# Mutating a nanobody against shrew interleukin-1 family member 10

The target is interleukin-1 family member 10 from Sorex shrews. The site combines strands with neighbouring loops and helices, and presents both charged and hydrophobic side chains.

Target sequence: MCSLPMARYYIIKDKDQKALYIRGDQLLAGNPETDNFCAEKICVLPNRELERTKFPIFLGTHGGSRCLACVKTEEGPSLQLEDVNIEDLYKGGEQTTRFTFFQKSLGSAFRLESAAWPGWFLCSPAKSQELVGLTQETEPSTLTEFYFEQSR

Starting nanobody: EVQLVESGGGLVQAGGSLRLSCAASGRTSDIYWMGWFRQAPGKERTFVARIEWDDGTTYYADSVKGRFTISRDNAKNTVYLQMNSLKPEDTAIYYCAATAWLDRGLLALYWGQGTQVTVSS

The two are predicted to dock like this:
């Protein structure tokens, strides 16, 4: 569990009310009422090294021991869980950009833009129990809008 | 919601000093930084200084480093900008800014109305 008093914890849901959860090394979205999982309480801390007016944040697991990272693959930017303590990212240092998202408000929802890959956004899968990823597209059916429910 | 009110601006001779204040009111318990930006006529708003609310770490624009000092009074939810060795190029409207966590959602940015600082030669 992240011990920093500035840390905030959220259950994150997409526009279809699917909640984000973790299984092994994968971040997934599913229906908590019908699927067998517990929603992850995502740990959020600000990136203090980037321009504050762009709302830069880190997203980690509840314990803070793994963080969402945007990394290059052969198929383009990809979302991965990396074994990094979110408190170490918060304290600053080298190579925090791949862990950084810019918060973009849209009414009561938020889009999360990768700092490492401008124009790429966190994206929930259309089908339940599939991977959360990154997308460049703003298709009519895209699930790039998320709701953050503060938790403990 | 957070409201920010600046004070302390005015006319001062080059080489002089001014102290700006910014008092925060409303839901201030979730502020995570406060700071100052400035806007000269015909220019875009630029960063001046900020202070982190959790550990007091300060950051300054290169143009003011060594001349300006940001500080805070947590009891009054107030930040101060001590401006020394003022130059005519410091002439601008100075805006207080803060980011705070929302009850529902993530972060919101708040701005004050601004206070004019004019440095005459």
């Amino acid at each position: 569990m992240c011990s920093l008093p500035m840390a905030r914890y959220y259950i994150i849901k997409d526009k279809d009310q699917k909640a984000l959860y973790i299984r092994g090394d994968q971040l997934l979205a599913g229906n908590p009422e019908t699927d067998n999982f517990c929603a992850e309480k995502i740990c959020v801390l600000p990136n203090r090294e980037l321009e504050r007016t762009k709302f830069p944040i880190f997203l980690g697991t509840h314990g803070g021991s793994r963080c969402l990272a945007c990394v290059k693959t052969e198929e383009g930017p990809s979302l991965q869980l990396e074994d990094v303590n979110i408190e170490d990212l918060y304290k600053g240092g080298e190579q925090t950009t791949r862990f950084t998202f810019f918060q973009k408000s849209l009414g009561s929802a938020f889009r999360l833009e990768s700092a490492a890959w401008p124009g790429w956004f966190l994206c929930s899968p259309a089908k339940s129990q599939e991977l959360v990823g990154l997308t460049q597209e703003t298709e009519p059916s895209t699930l790039t809008e998320f709701y953050f429910e503060q938790s403990r | 919601e957070v409201q920010l009110v600046e004070s302390g601006g005015g006319l001062v001779q080059a080489g002089g000093s001014l102290r700006l204040s910014c008092a925060a009111s409303g839901r201030t318990s979730d502020i995570y930084w406060m700071g100052w930006f400035r806007q000269a006529p015909g220019k875009e708003r630029t960063f001046v200084a900020r202070i982190e609310w959790d550990d007091g770490t300060t950051y300054y624009a290169d143009s003011v480093k060594g001349r300006f000092t940001i500080s805070r009074d947590n009891a009054k939810n107030t930040v101060y900008l001590q401006m020394n060795s003022l130059k005519p190029e410091d002439t601008a409207i100075y805006y207080c800014a803060a980011t705070a966590w929302l009850d529902r959602g993530l972060l919101a940015l708040y701005w004050g109305q601004g206070t004019q600082v004019t440095v005459s030669s």

Numbering runs sequentially along each chain, without an antibody numbering scheme. The nanobody's first two binding loops, CDR1 and CDR2, face target M6 and the arginines R8, R48 and R52. Its third, CDR3, covers a more hydrophobic surface that includes target Y10, V44, F55, F110 and F148. All structures and binding outcomes here are predictions, with no measurements behind them.

Each round mutates the baseline, the best design so far.

## Round 1: G105V

G105V, in CDR3, is predicted to bind worse and is dropped. The glycine's backbone hydrogen-bonds to target Y10, while the valine variant cannot be placed reliably. A branched side chain may lack room here, or disfavor the backbone shape that bond needs.

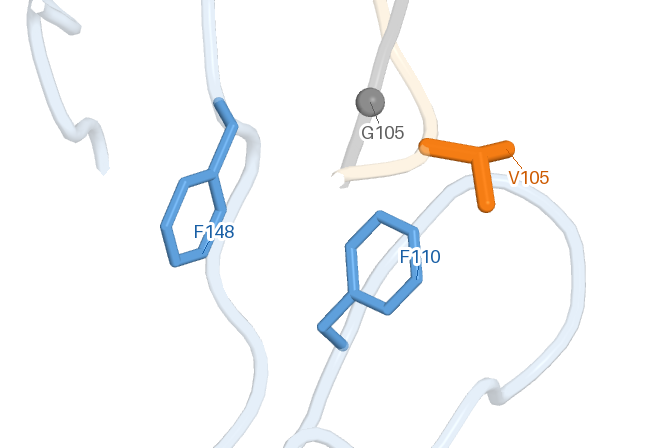
G105V with target F110 and F148, showing the old side chain in gray, the new one in orange and target residues in blue. These views use one predicted model apiece and draw its polar contacts as dashes; the text follows the consensus of the predictions, so the two can differ.

## Round 2: R104N

R104N, in CDR3, leaves predicted affinity about the same, so the baseline stands. The arginine has no consistent partner on the target, and asparagine only grazes target F148. This side chain probably contributes little either way.

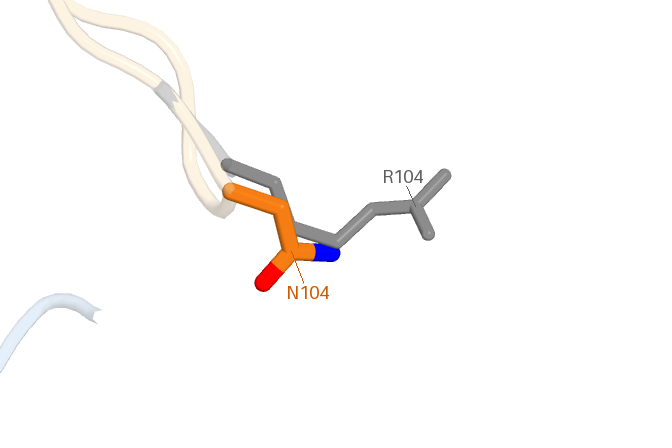
R104N, with no target residue near enough to draw.

## Round 3: Y59N and W101D

Predicted affinity falls sharply with Y59N in CDR2 and W101D in CDR3, and neither is kept. In the baseline, Y59 brushes target R48 and W101 rests against target R8 and V44. The variant has no dependable modelled arrangement. Exchanging a large ring for a small charged group at 101 is a plausible cause, but the two mutations cannot be separated.

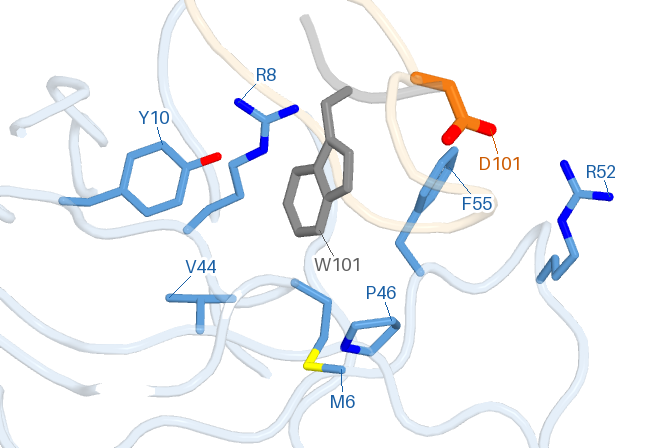
W101D with target M6, R8, Y10, V44, P46, R52 and F55.

## Round 4: D54Y and D103P

Together, D54Y in CDR2 and D103P in CDR3 come out ahead in the prediction, and both enter the baseline. Y54 keeps the contact with target M6 but gives up aspartate's salt bridge to target R48 and hydrogen bond to target Y90. Binder Y32 also loses its hydrogen bond to target R52. P103, like the aspartate before it, only skims target Q150.

These contacts do not explain the gain. Proline might stiffen CDR3 usefully, though neither mutation can be credited alone.

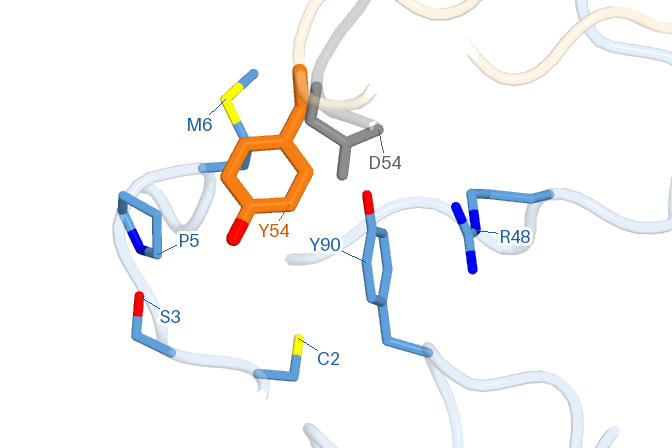
D54Y with target C2, S3, P5, M6, R48 and Y90.

## Round 5: L106Y

L106Y, in CDR3, is predicted to be severely damaging, so leucine stays. It nestles among target Y10, V44, Q103, F110 and F148, whereas with tyrosine the nanobody's placement becomes uncertain. This largely hydrophobic pocket probably cannot accommodate a bigger, rigid ring with a polar tip.

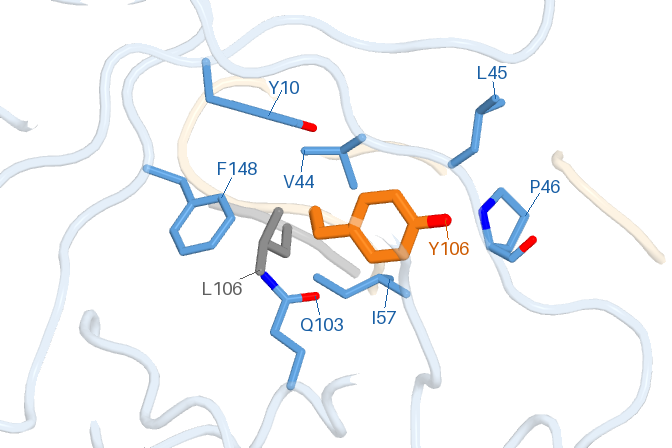
L106Y with target Y10, V44, L45, P46, I57, Q103 and F148.

## Round 6: Y54K

The CDR2 variant Y54K is expected to be a much weaker binder and is discarded. Tyrosine lies against target M6, but lysine yields no trustworthy complex. A positive charge so near target R48 may be repelled.

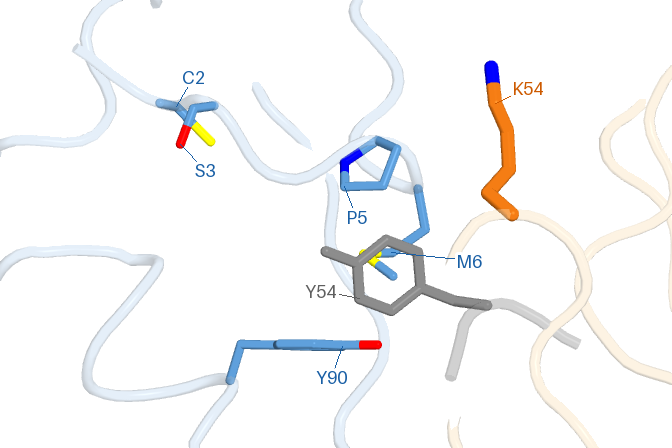
Y54K with target C2, S3, P5, M6 and Y90.

## Round 7: P103L

P103L, in CDR3, is predicted to be tolerated without clear benefit, so the baseline keeps proline. A glancing contact with target Q150 becomes a hydrogen bond between the two backbones, while binder L106 loses its packing against target F110. The gain and loss may cancel.

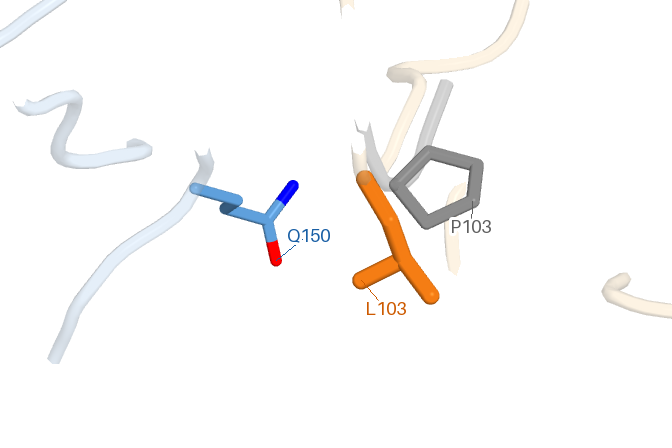
P103L with target Q150.

## Round 8: Y32V

With Y32V in CDR1, predicted affinity rises greatly, and this becomes the baseline. Tyrosine presses against target M6, P46 and R52, whereas valine just reaches the latter two. Binder L106 also stops packing against target V44.

Lost contacts alone cannot account for an improvement. One reading is that the bulky ring crowds the interface, and a smaller hydrophobic group lets the surfaces settle together.

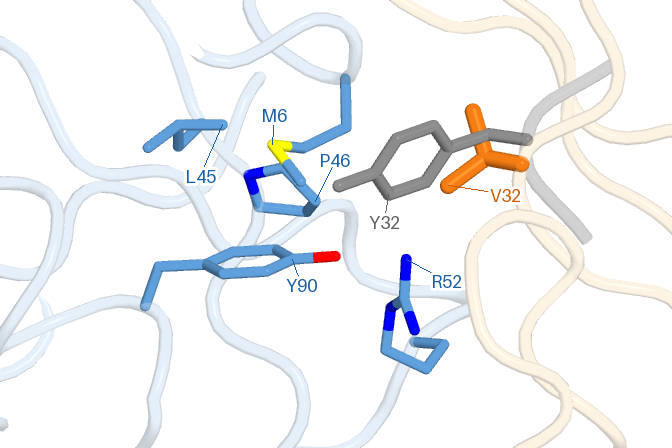
Y32V with target M6, L45, P46, R52 and Y90.

## Round 9: Y54D

Y54D, which restores the original CDR2 residue, is predicted to be advantageous and is carried forward. Tyrosine lies against target P5 and M6. Aspartate packs against target M6 and Y90, and recovers both the hydrogen bond to Y90 and the salt bridge to target R48. Elsewhere, binder V32 gains packing with target M6, and binder W101 with target M6 and P46.

An acid appears to suit this positively charged neighbourhood, consistent with lysine's poor showing. The result hints that D103P drove the gain in round 4, although position 32 has changed since then.

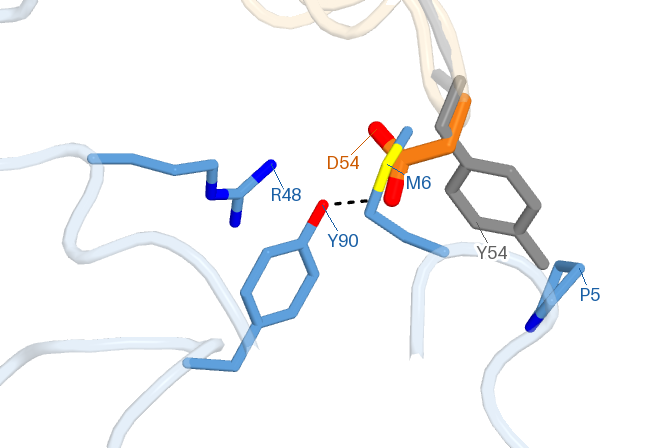
Y54D with target P5, M6, R48 and Y90.

## Round 10: L109D

L109D, in CDR3, comes out far behind in the prediction and is set aside. Leucine spans target T53 and F55, while aspartate retains only F55. Binder F37 also loses its packing with target T53, binder E52 its salt bridge to target R52, and binder Y59 its hydrogen bond to target E49.

Binder W101 gains packing with target L45 and a hydrogen bond to the backbone of target M6, evidently without compensating. A charge beside the F55 ring is probably costly to shield from water.

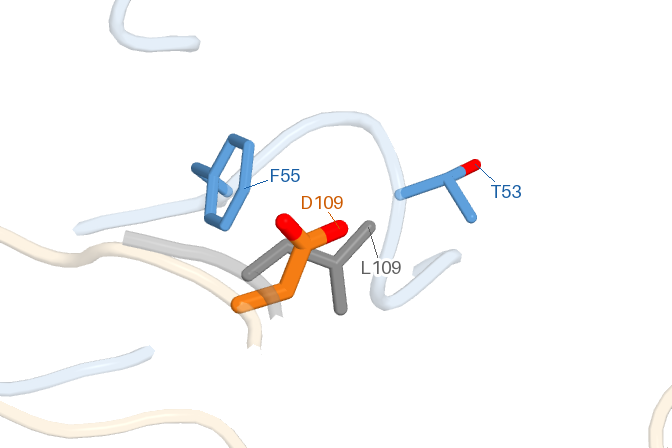
L109D with target T53 and F55.

## Round 11: D55N

Predicted affinity falls with D55N in CDR2, and the baseline is unchanged. The salt bridge to target R48 fades to a marginal contact. Binder Y59 loses its hydrogen bond to target E49, and binder W101 its packing with target M6. Because asparagine is nearly the same size as aspartate, the missing charge is the likely cause.

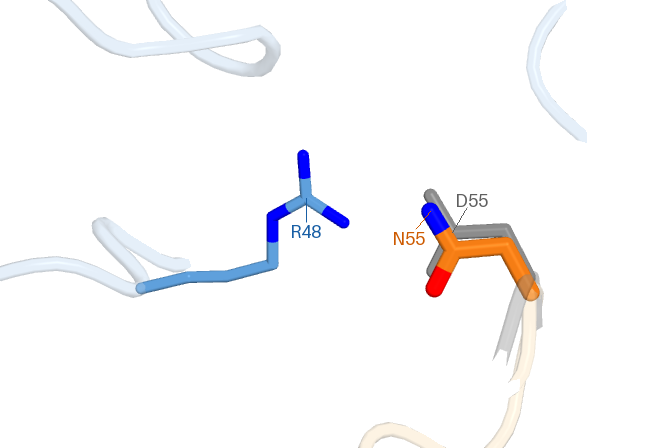
D55N with target R48.

## Round 12: L107F

L107F, in CDR3, is predicted to bind far worse and is not adopted. Phenylalanine preserves leucine's packing with target F55 and its backbone hydrogen bond to target Q103, and also reaches target I57. However, binder D54 no longer packs against target Y90, nor binder W101 against target M6 and P46. The larger ring may shift the nanobody, gaining a local contact at the expense of distant ones.

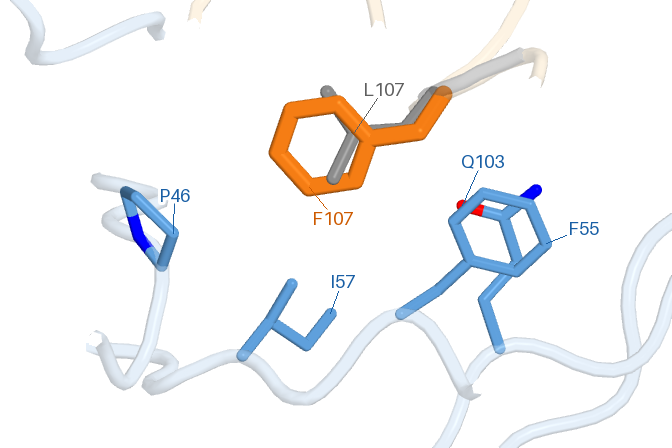
L107F with target P46, F55, I57 and Q103.

## Round 13: V32K

V32K, in CDR1, is predicted to be highly damaging, so valine remains. Valine sits against target M6, whereas the lysine variant has no reliable binding geometry. Lysine may bring back the crowding suspected for tyrosine while adding positive charge near target R48 and R52.

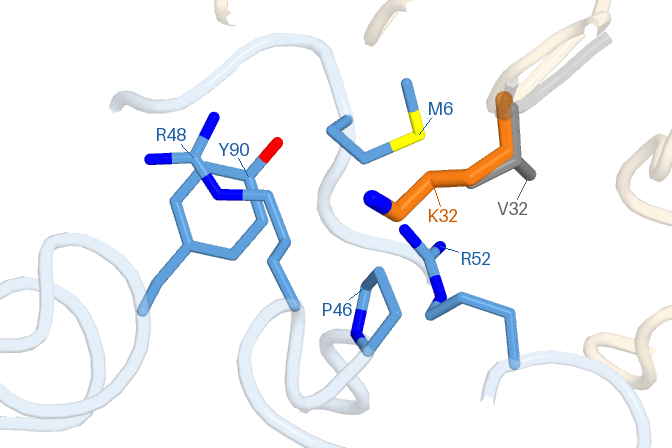
V32K laid onto the earlier design's pose, with target M6, P46, R48, R52 and Y90.

## Round 14: L107V

A much weaker binder is expected from L107V in CDR3, which is rejected. Leucine contacts target F55 and hydrogen-bonds through its backbone to target Q103, but the valine complex is too uncertain to interpret. Valine is shorter and branches closer to the backbone. Together with L107F, this suggests that shape matters here as well as hydrophobicity.

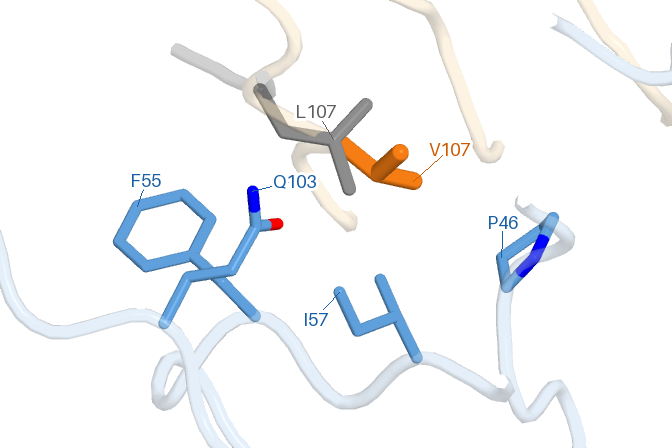
L107V with target P46, F55, I57 and Q103.

## Round 15: L109V

Predicted affinity falls steeply with L109V in CDR3, and leucine is retained. Valine still meets target F55 but loses target T53, and the hydrogen bond from binder Y59 to target E49 disappears. Aspartate and valine both give up T53, so inadequate hydrophobic reach could explain both results.

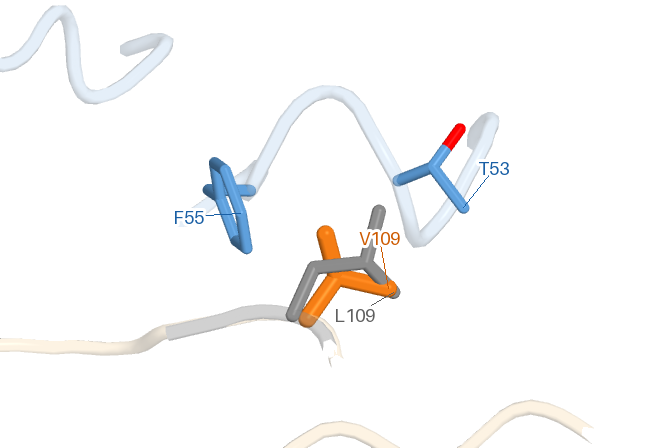
L109V with target T53 and F55.

## The resulting design

The best design comes from round 9 and differs from the start by Y32V and D103P. It is predicted to bind far better than the starting nanobody, and its interface is modelled with confidence.

Final sequence: EVQLVESGGGLVQAGGSLRLSCAASGRTSDIVWMGWFRQAPGKERTFVARIEWDDGTTYYADSVKGRFTISRDNAKNTVYLQMNSLKPEDTAIYYCAATAWLPRGLLALYWGQGTQVTVSS

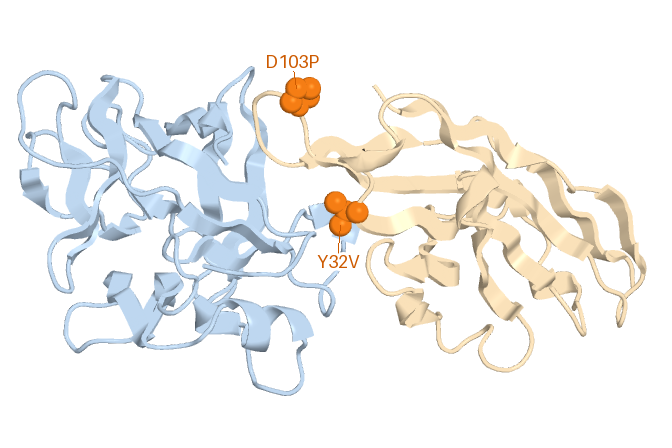
The whole final complex, with the target in pale blue, the binder in pale orange and the side chains changed by Y32V and D103P as orange spheres.

## What this target wants from a binder

The predictions favor acidic side chains at binder positions 54 and 55, facing target R48, and a small hydrophobic residue at 32, beside target M6. In CDR3 they favor glycine at 105 and leucine at 106, 107 and 109. Binder L106 sits among target Y10, F110 and F148, while L107 and L109 meet target F55. Binder W101 packs broadly and appears worth keeping, though it is mutated only in a pair. Positions 103 and 104 look more permissive.

Other modelled contacts go untested, including binder D30 with target R8, binder F37 with target T53, and binder W33, R50 and E52 with target R52.

The predictions argue against lysine at 32 or 54, a bulky ring at 32, removing the charge at 55, and branching at 105. They also disfavor aromatic replacements at 106 or 107, valine at 107 or 109, and an acid at 109.